User: How does a small protein cover a surface where greasy side chains lie among charged ones and backbone groups need hydrogen-bond partners? That is the problem at this site on anthranilate/para-aminobenzoate synthase component II from Actinomycetes.

The target: MVAGPGPGDPNDASDAKMATMRRVIADRLAARRPLLGVCLGHQLLAGLLGLRLHRRDAPYQGLARTIDLFGRPRRVGFYSTFTAIAGTGELATAHGPVRLALDRADGSVHALRGAAFAGVQFHPESVLSEDGLTVLRELLTELLPSTDAPAARAAAPSPLRAGPGIAGG

The starting minibinder: GIRIIKFDGIEIYIDDDDDDPRLVVMFQPVEIDGYRQTLYVSVKGNEVTIYFIMKPIDSDEIVDERTETFRLR

This is the structural model for those sequences.
Amino acid sequence: MVAGPGPGDPNDASDAKMATMRRVIADRLAARRPLLGVCLGHQLLAGLLGLRLHRRDAPYQGLARTIDLFGRPRRVGFYSTFTAIAGTGELATAHGPVRLALDRADGSVHALRGAAFAGVQFHPESVLSEDGLTVLRELLTELLPSTDAPAARAAAPSPLRAGPGIAGG
Amino acid sequence: GIRIIKFDGIEIYIDDDDDDPRLVVMFQPVEIDGYRQTLYVSVKGNEVTIYFIMKPIDSDEIVDERTETFRLR
């Protein structure tokens, strides 16, 4: 699953759209099936993993930055009002250990990486993200085992078929 | 082809050509600078395709399209 960007406040508990997206992401996590969160999808995923989302004092409105993405410099673009904050590059969660790519200045979680899931706060699709397609290729290659691999994952019930109001046709 | 499910302002993109889709896209329509921007990802066997599509907010005309295809190891 790719849980993409979108408008709204990920902390708004009264927003039915946020509640629906959070539940779909939670069901995907429980199913242990491949999941990539992008921007809003990353923020909802980070919240489900136990990270707090903070409103930035100065929102990012088309900001290109070079970040340390798990030991690799990557030039990426941000459009975000909210960010997760962490003090360490590792998090123990109900879904296993998670690696965090932190901003060196303020501890903003720019990316996260678990066993079957990842998230990025930036927009890899943006023209500001010079390395955006490279990052997507790397993450998707890690998340999606080759069907020729000896440890292909077993299928689990799809949250999208069991999810709220999602119907085929 | 790609099937689209819409509910609560959410769009889910499912590749109907795959009986067991390894990847499903869920997003909300996003307006940036008067354009609707969309990211799609499709997986068929070991072939991954990334689609980026940009349309004017009030038109179905594609004004920018980027595609990258690669194979899983």

Reply: Every structure and outcome here is a computed prediction, with no binding measured. Initially, the binder's third strand pairs with the target's N-terminal backbone, while its sheet covers target Leu136, Leu140 and Leu144. Binder Asp20 and Glu68 form salt bridges with target Arg33 and Arg137, respectively. Each round mutates the incumbent, the best design so far, and is judged against it.

User: What does L72E do in round 1?

Reply: L72E gives a much poorer predicted binder. Binder Leu72, in the C-terminal loop, rests against target Leu144 and Ser146. With glutamate, the binder cannot be placed reliably. A charge beside the target's leucine is plausibly costly, since it must shed water without gaining a partner.

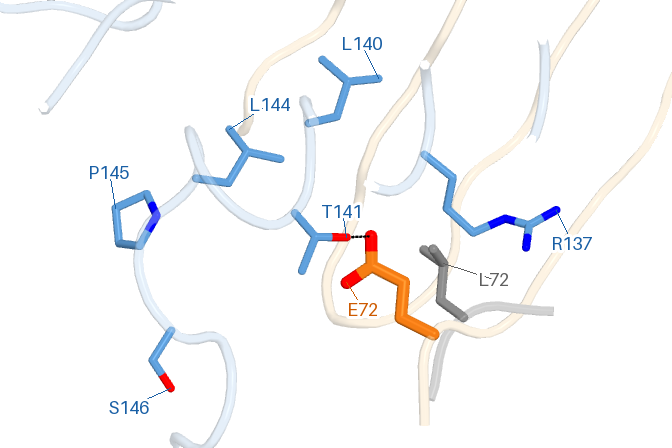
L72E near target Leu140, Leu144 and Ser146, with the old side chain gray, the new one orange and target residues blue. Only one of the repeated predictions is pictured each time, with dashes for its possible hydrogen bonds; only those that persist from model to model count as bonds in the text.

User: And L72F in round 2?

Reply: L72F is also far inferior by the score, and its docking is uncertain. Phenylalanine is hydrophobic too, so the spot beside target Leu144 seems to select for size and shape as well. Binder Leu72 stays.

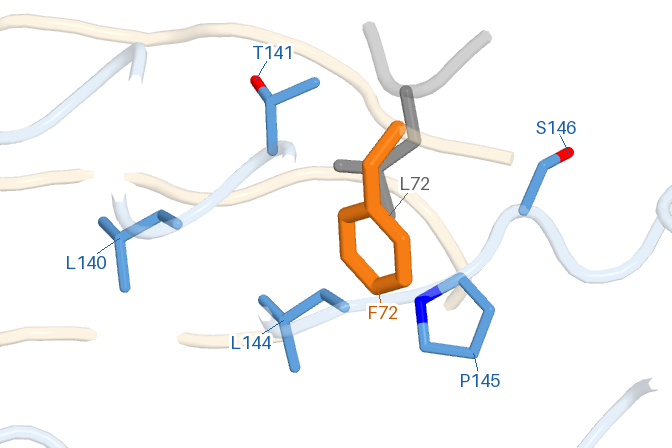
L72F laid onto the earlier design's pose, near target Thr141, Leu144 and Ser146.

User: Round 3 is D8Q+R22Y+F70Y. What happens?

Reply: This variant is expected to be a much weaker binder and is dropped. In the incumbent, loop residue Asp8 grazes target Lys17, third-strand Arg22 hydrogen-bonds to the backbone of target Pro145, and seventh-strand Phe70 lies against target Arg137. No dependable arrangement emerges for the variant. Losing the hydrogen bond may matter, but the three effects cannot be separated.

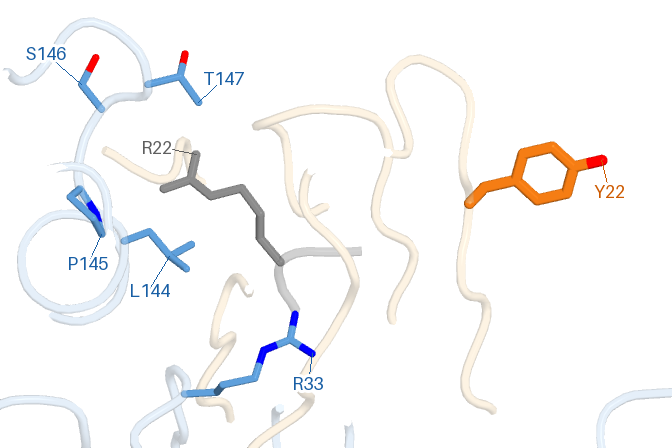
R22Y laid onto the earlier design's pose, near target Arg33, Pro145 and Thr147.

User: What about E68A in round 4?

Reply: E68A is predicted to destabilize the complex, so the starting design stays. Binder Glu68, on the seventh strand, pairs with target Arg137, and alanine has no charge to offer. The missing salt bridge is the likely cause, though the variant's placement is too uncertain to inspect.

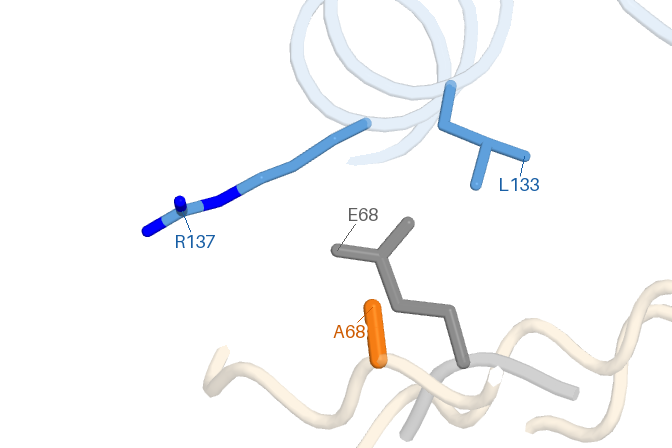
E68A beside target Leu133 and Arg137.

User: How does I5M+Q28W+I32V fare in round 5?

Reply: It is a far poorer predicted binder and is discarded. Binder Ile5, on the first strand, has no lasting target contact. The binder's loop residue Gln28 makes a backbone hydrogen bond with target Pro5 and touches Gly6 and Pro7, while its fourth-strand Ile32 meets target Tyr79. Tryptophan could crowd the loop and valine could fall short of the tyrosine, but without a trustworthy pose these are guesses.

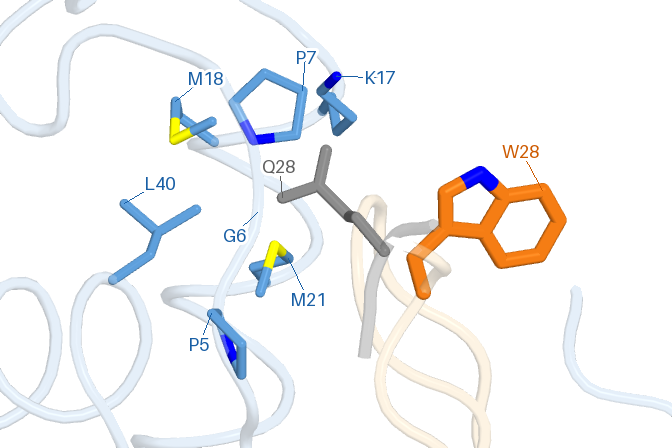
Q28W laid onto the earlier design's pose, near target Pro5, Gly6, Pro7 and Met21.

User: Round 6 brings I10V+E68D. What is the result?

Reply: I10V+E68D is a much better predicted binder and becomes the incumbent. On the binder's second strand, Ile10 touches target Lys17 and Met21, whereas Val10 keeps only Met21. Binder Asp68 preserves the salt bridge to target Arg137 and adds contact with Leu133. The pose shifts, bringing binder Val30, Ile50 and Phe52 against target Gly6, Arg137 and Gly132, respectively. Shorter side chains of the same chemistry may let the sheet settle closer, although neither mutation is tested alone.

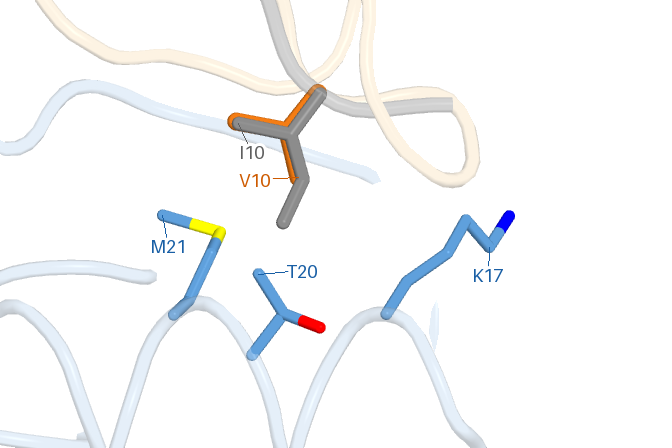
I10V beside target Lys17, Thr20 and Met21.

User: What does L23Q+Y40L do in round 7?

Reply: The pair is predicted to destabilize the complex greatly and is not kept. Binder Leu23, on the third strand, contacts target Met1 and Leu160, and binder Tyr40, on the fifth, contacts target Ile166. The variant finds no convincing position, perhaps because a polar amide and a smaller side chain disturb these nonpolar contacts.

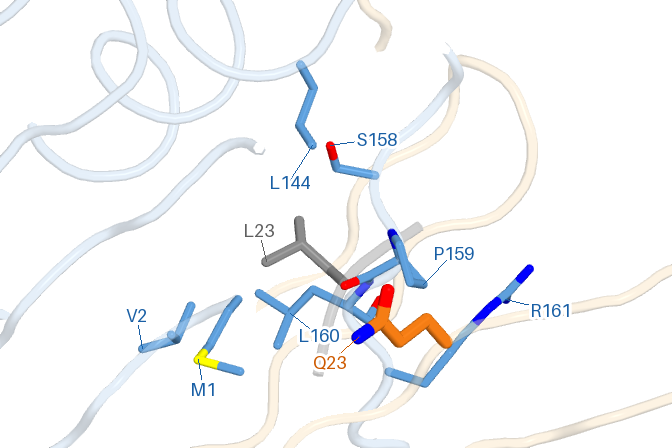
L23Q laid onto the earlier design's pose, near target Met1, Val2 and Leu160.

User: And Y13I in round 8?

Reply: Y13I is about level by the score, so the incumbent stays. Binder Tyr13, on the second strand, leans on target Ile166, while isoleucine has no persistent partner. As the pose shifts, binder Val30 trades target Gly6 for His123. The tyrosine's contact appears dispensable, or the rearrangement offsets its loss.

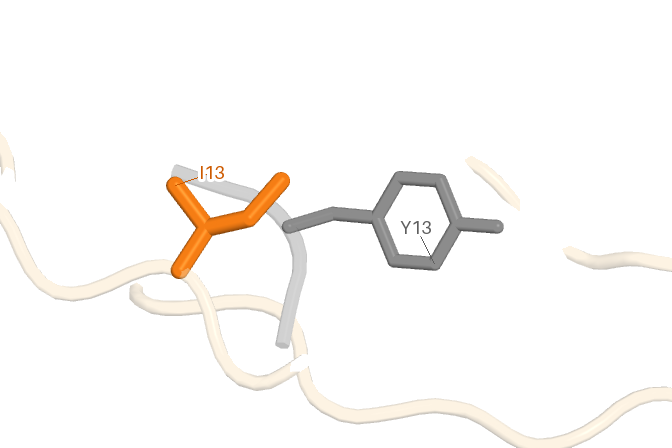
Y13I with the old binder laid onto the new pose and no target residue near enough to draw.

User: What comes of D15N in round 9?

Reply: With D15N, the design is expected to be a much weaker binder, so Asp15 remains. This second-strand aspartate has no regular target contact, and asparagine only brushes target Arg28. Yet the pose moves: binder Arg22 and Met26 lose hydrogen bonds to the backbone of target Pro145 and Gly4, despite gains such as binder Phe7 meeting target Lys17. The local contacts do not explain why removing this charge does so much.

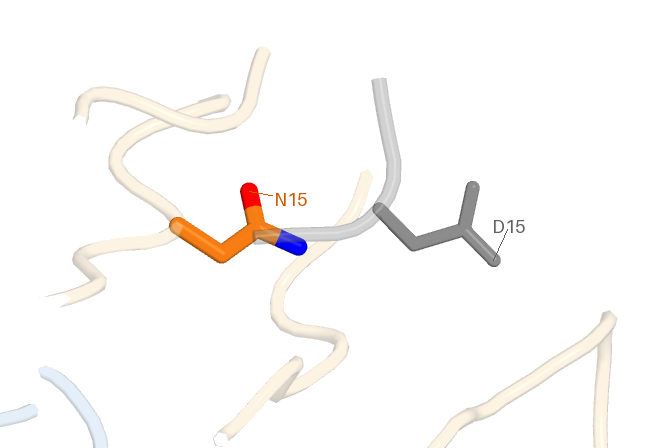
D15N with the old binder laid onto the new pose and no target residue within drawing range.

User: Round 10 is P21D+T38S+F52L. How does it compare?

Reply: It is superior by the score, and all three mutations carry forward. Binder Pro21, in a loop, has no steady partner in the incumbent, but Asp21 makes backbone hydrogen bonds with target Arg28 and Arg33 and a salt bridge with Arg28. On the binder's fifth strand, Ser38 skims target Glu125 as threonine does. On its sixth, Phe52 contacts target Pro124, Glu125, Gly132, Leu133 and Leu136, while Leu52 retains Glu125 and Leu133.

The pose shifts too, with binder Phe7 reaching target Lys17 and binder Val30 reaching target His123. An acidic, less constrained loop plausibly suits the arginines, but no single mutation can take the credit.

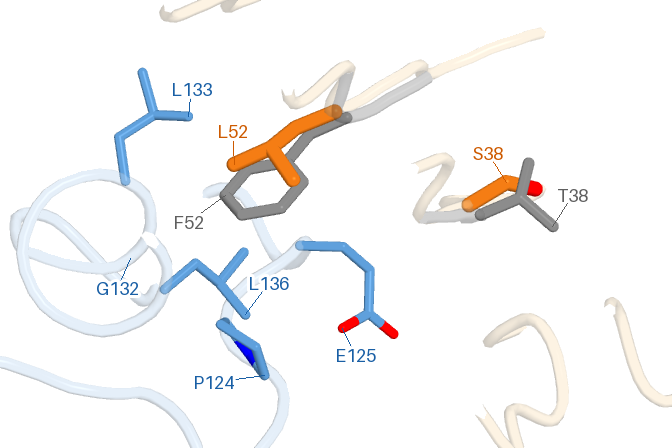
F52L and T38S near target Pro124, Glu125, Leu133 and Leu136.

User: What about R22Q+L72I+R73S in round 11?

Reply: That combination is a poorer predicted binder and is set aside. Binder Arg22 now has only glancing contacts, including target Arg28, Arg33 and Pro145, and glutamine retains just Arg33. Binder Ile72 keeps target Leu144 but exchanges Ser146 for Thr141. At the binder's end, Arg73 brushes target Ser146 and Ala149, and serine only Ser146. The shifted pose breaks the salt bridge from binder Asp20 to target Arg33 and the hydrogen bond from binder Asn46 to target Ser146, which may explain the decline.

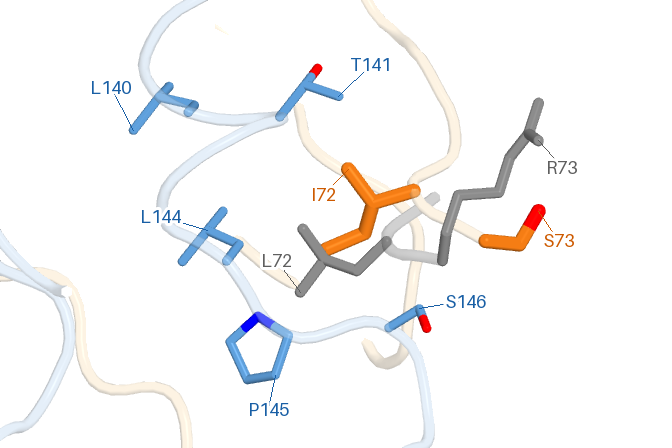
L72I and R73S near target Thr141, Leu144 and Ser146.

User: What does D21Y+L52K do in round 12?

Reply: D21Y+L52K is far inferior by the score, leaving the incumbent in place. Binder Tyr21 loses the aspartate's bonds to target Arg28 and Arg33. Binder Lys52 gives up the leucine's contacts with target Glu125 and Leu133 and merely grazes Ser126 and Val127. The binder shifts, and its Met26 leaves target Met21 and Ile25. Removing an acid near arginines and putting a charge near a leucine could both contribute.

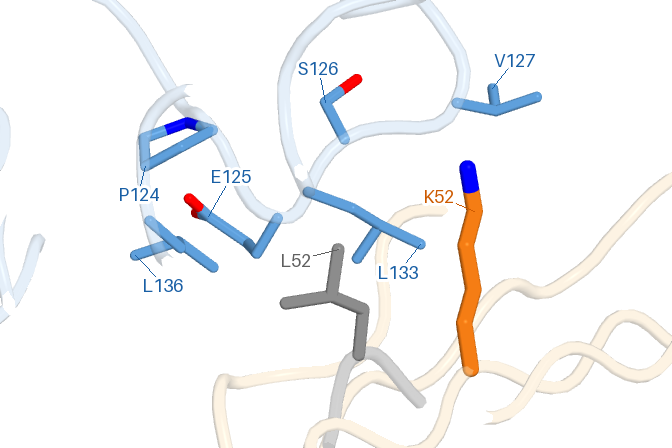
L52K near target Glu125, Ser126, Val127 and Leu133.

User: And D18F+R66T in round 13?

Reply: These mutations are predicted to destabilize the complex severely, and neither is kept. Binder loop position 18 has no settled target contact with either residue. Binder Arg66, on the seventh strand, hydrogen-bonds to the backbone of target Glu125, Ser126 and Ser129 and lies against Leu133. Threonine only just reaches Leu133 and is probably too short to replace those bonds. Binder Asp20 and Asp21 also lose their salt bridges, so D18F, in their loop, may share the blame.

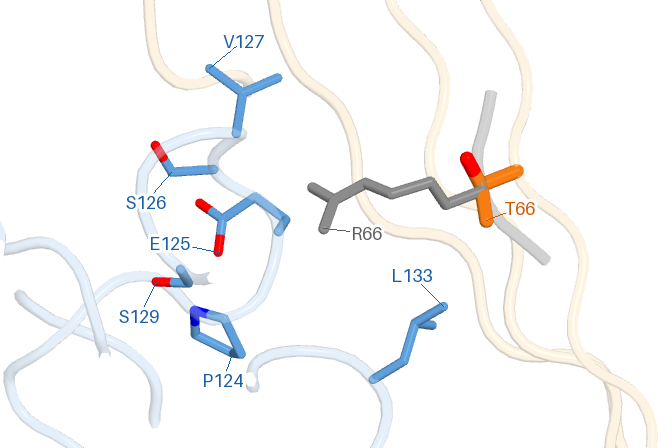
R66T near target Glu125, Ser126, Ser129 and Leu133.

User: Round 14 takes L23Q alone. What happens?

Reply: The L23Q variant is expected to be a weaker binder, so leucine stays. In this incumbent, binder Leu23 nestles against target Pro34, Leu140 and Leu144, different partners from those in round 7. Glutamine holds none of them, and binder Asp21 loses its bonds to target Arg28 as the pose moves. A polar amide seems ill suited to this hydrophobic patch.

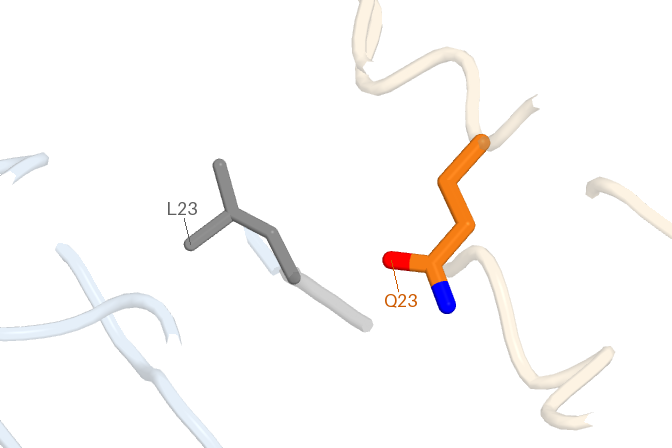
L23Q with the old binder laid onto the new pose and no target residue close enough to show.

User: How does M54V fare in round 15?

Reply: M54V is predicted to stabilize the complex and joins the incumbent. At this sixth-strand binder position, both residues only brush target Val127. Elsewhere, binder Val10 and Ile32 lose contact with target Lys17 and Tyr79, and binder Asp21 loses its salt bridge to target Arg28, so the contacts do not explain the gain. Valine's preference for beta strands may help steady the sheet.

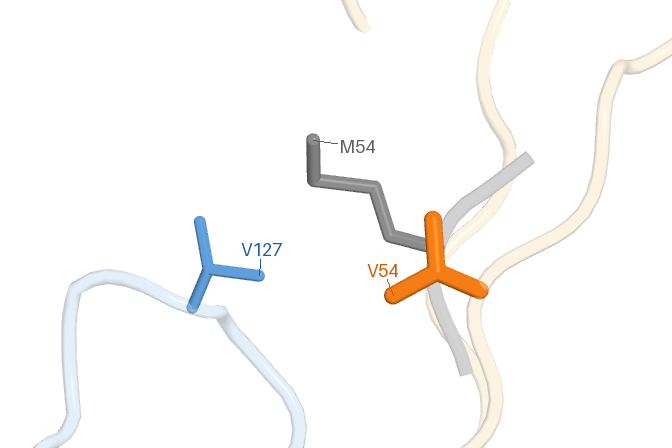
M54V beside target Val127.

User: Which design is best overall?

Reply: The incumbent after round 15, carrying I10V+P21D+T38S+F52L+M54V+E68D, is a much better predicted binder than the start, and its interface is modelled with confidence.

Its sequence: GIRIIKFDGVEIYIDDDDDDDRLVVMFQPVEIDGYRQSLYVSVKGNEVTIYLIVKPIDSDEIVDERTDTFRLR

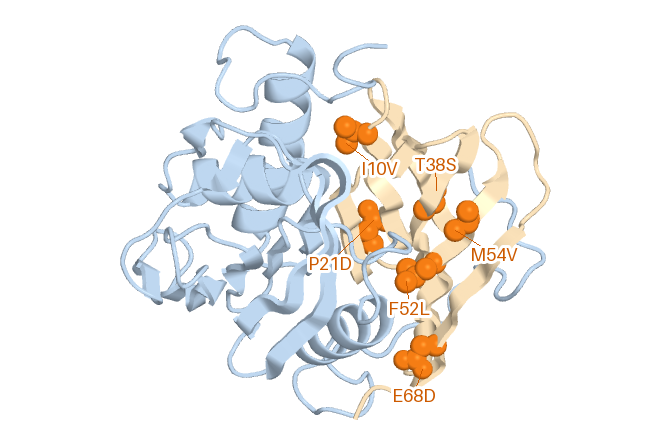
The final complex, with the target pale blue, the binder pale orange and side chains that differ from the start as orange spheres.

User: What does this target want from a binder?

Reply: The predictions favor a sheet with a hydrophobic face and a strand free to pair with the target. In the final model, binder Val24 and Met26 bond to the backbone of target Pro34, Leu36 and Val38, replacing their initial N-terminal partners. Binder Leu23, Val41, Val43, Ile50, Leu52 and Leu72 cover the target's leucines from Leu133 to Leu144, while binder Phe7, Val10 and Met26 gather around target Met21.

Around this core, they favor acids at binder positions 20 and 68 for target Arg33 and Arg137, a long hydrogen-bond donor such as binder Arg66 for the target's Glu125 loop, and binder Asn46 for target Ser146 to Asp148. On the binder, valine is preferred to methionine at 54, while Val10, Asp21, Ser38, Leu52 and Asp68 improve the predictions only as tested in combinations.

They disfavor glutamine at binder position 23, glutamate or phenylalanine at 72, alanine at 68 and, less certainly, lysine at 52. They also favor keeping binder Asp15, even though it makes no steady contact with the target.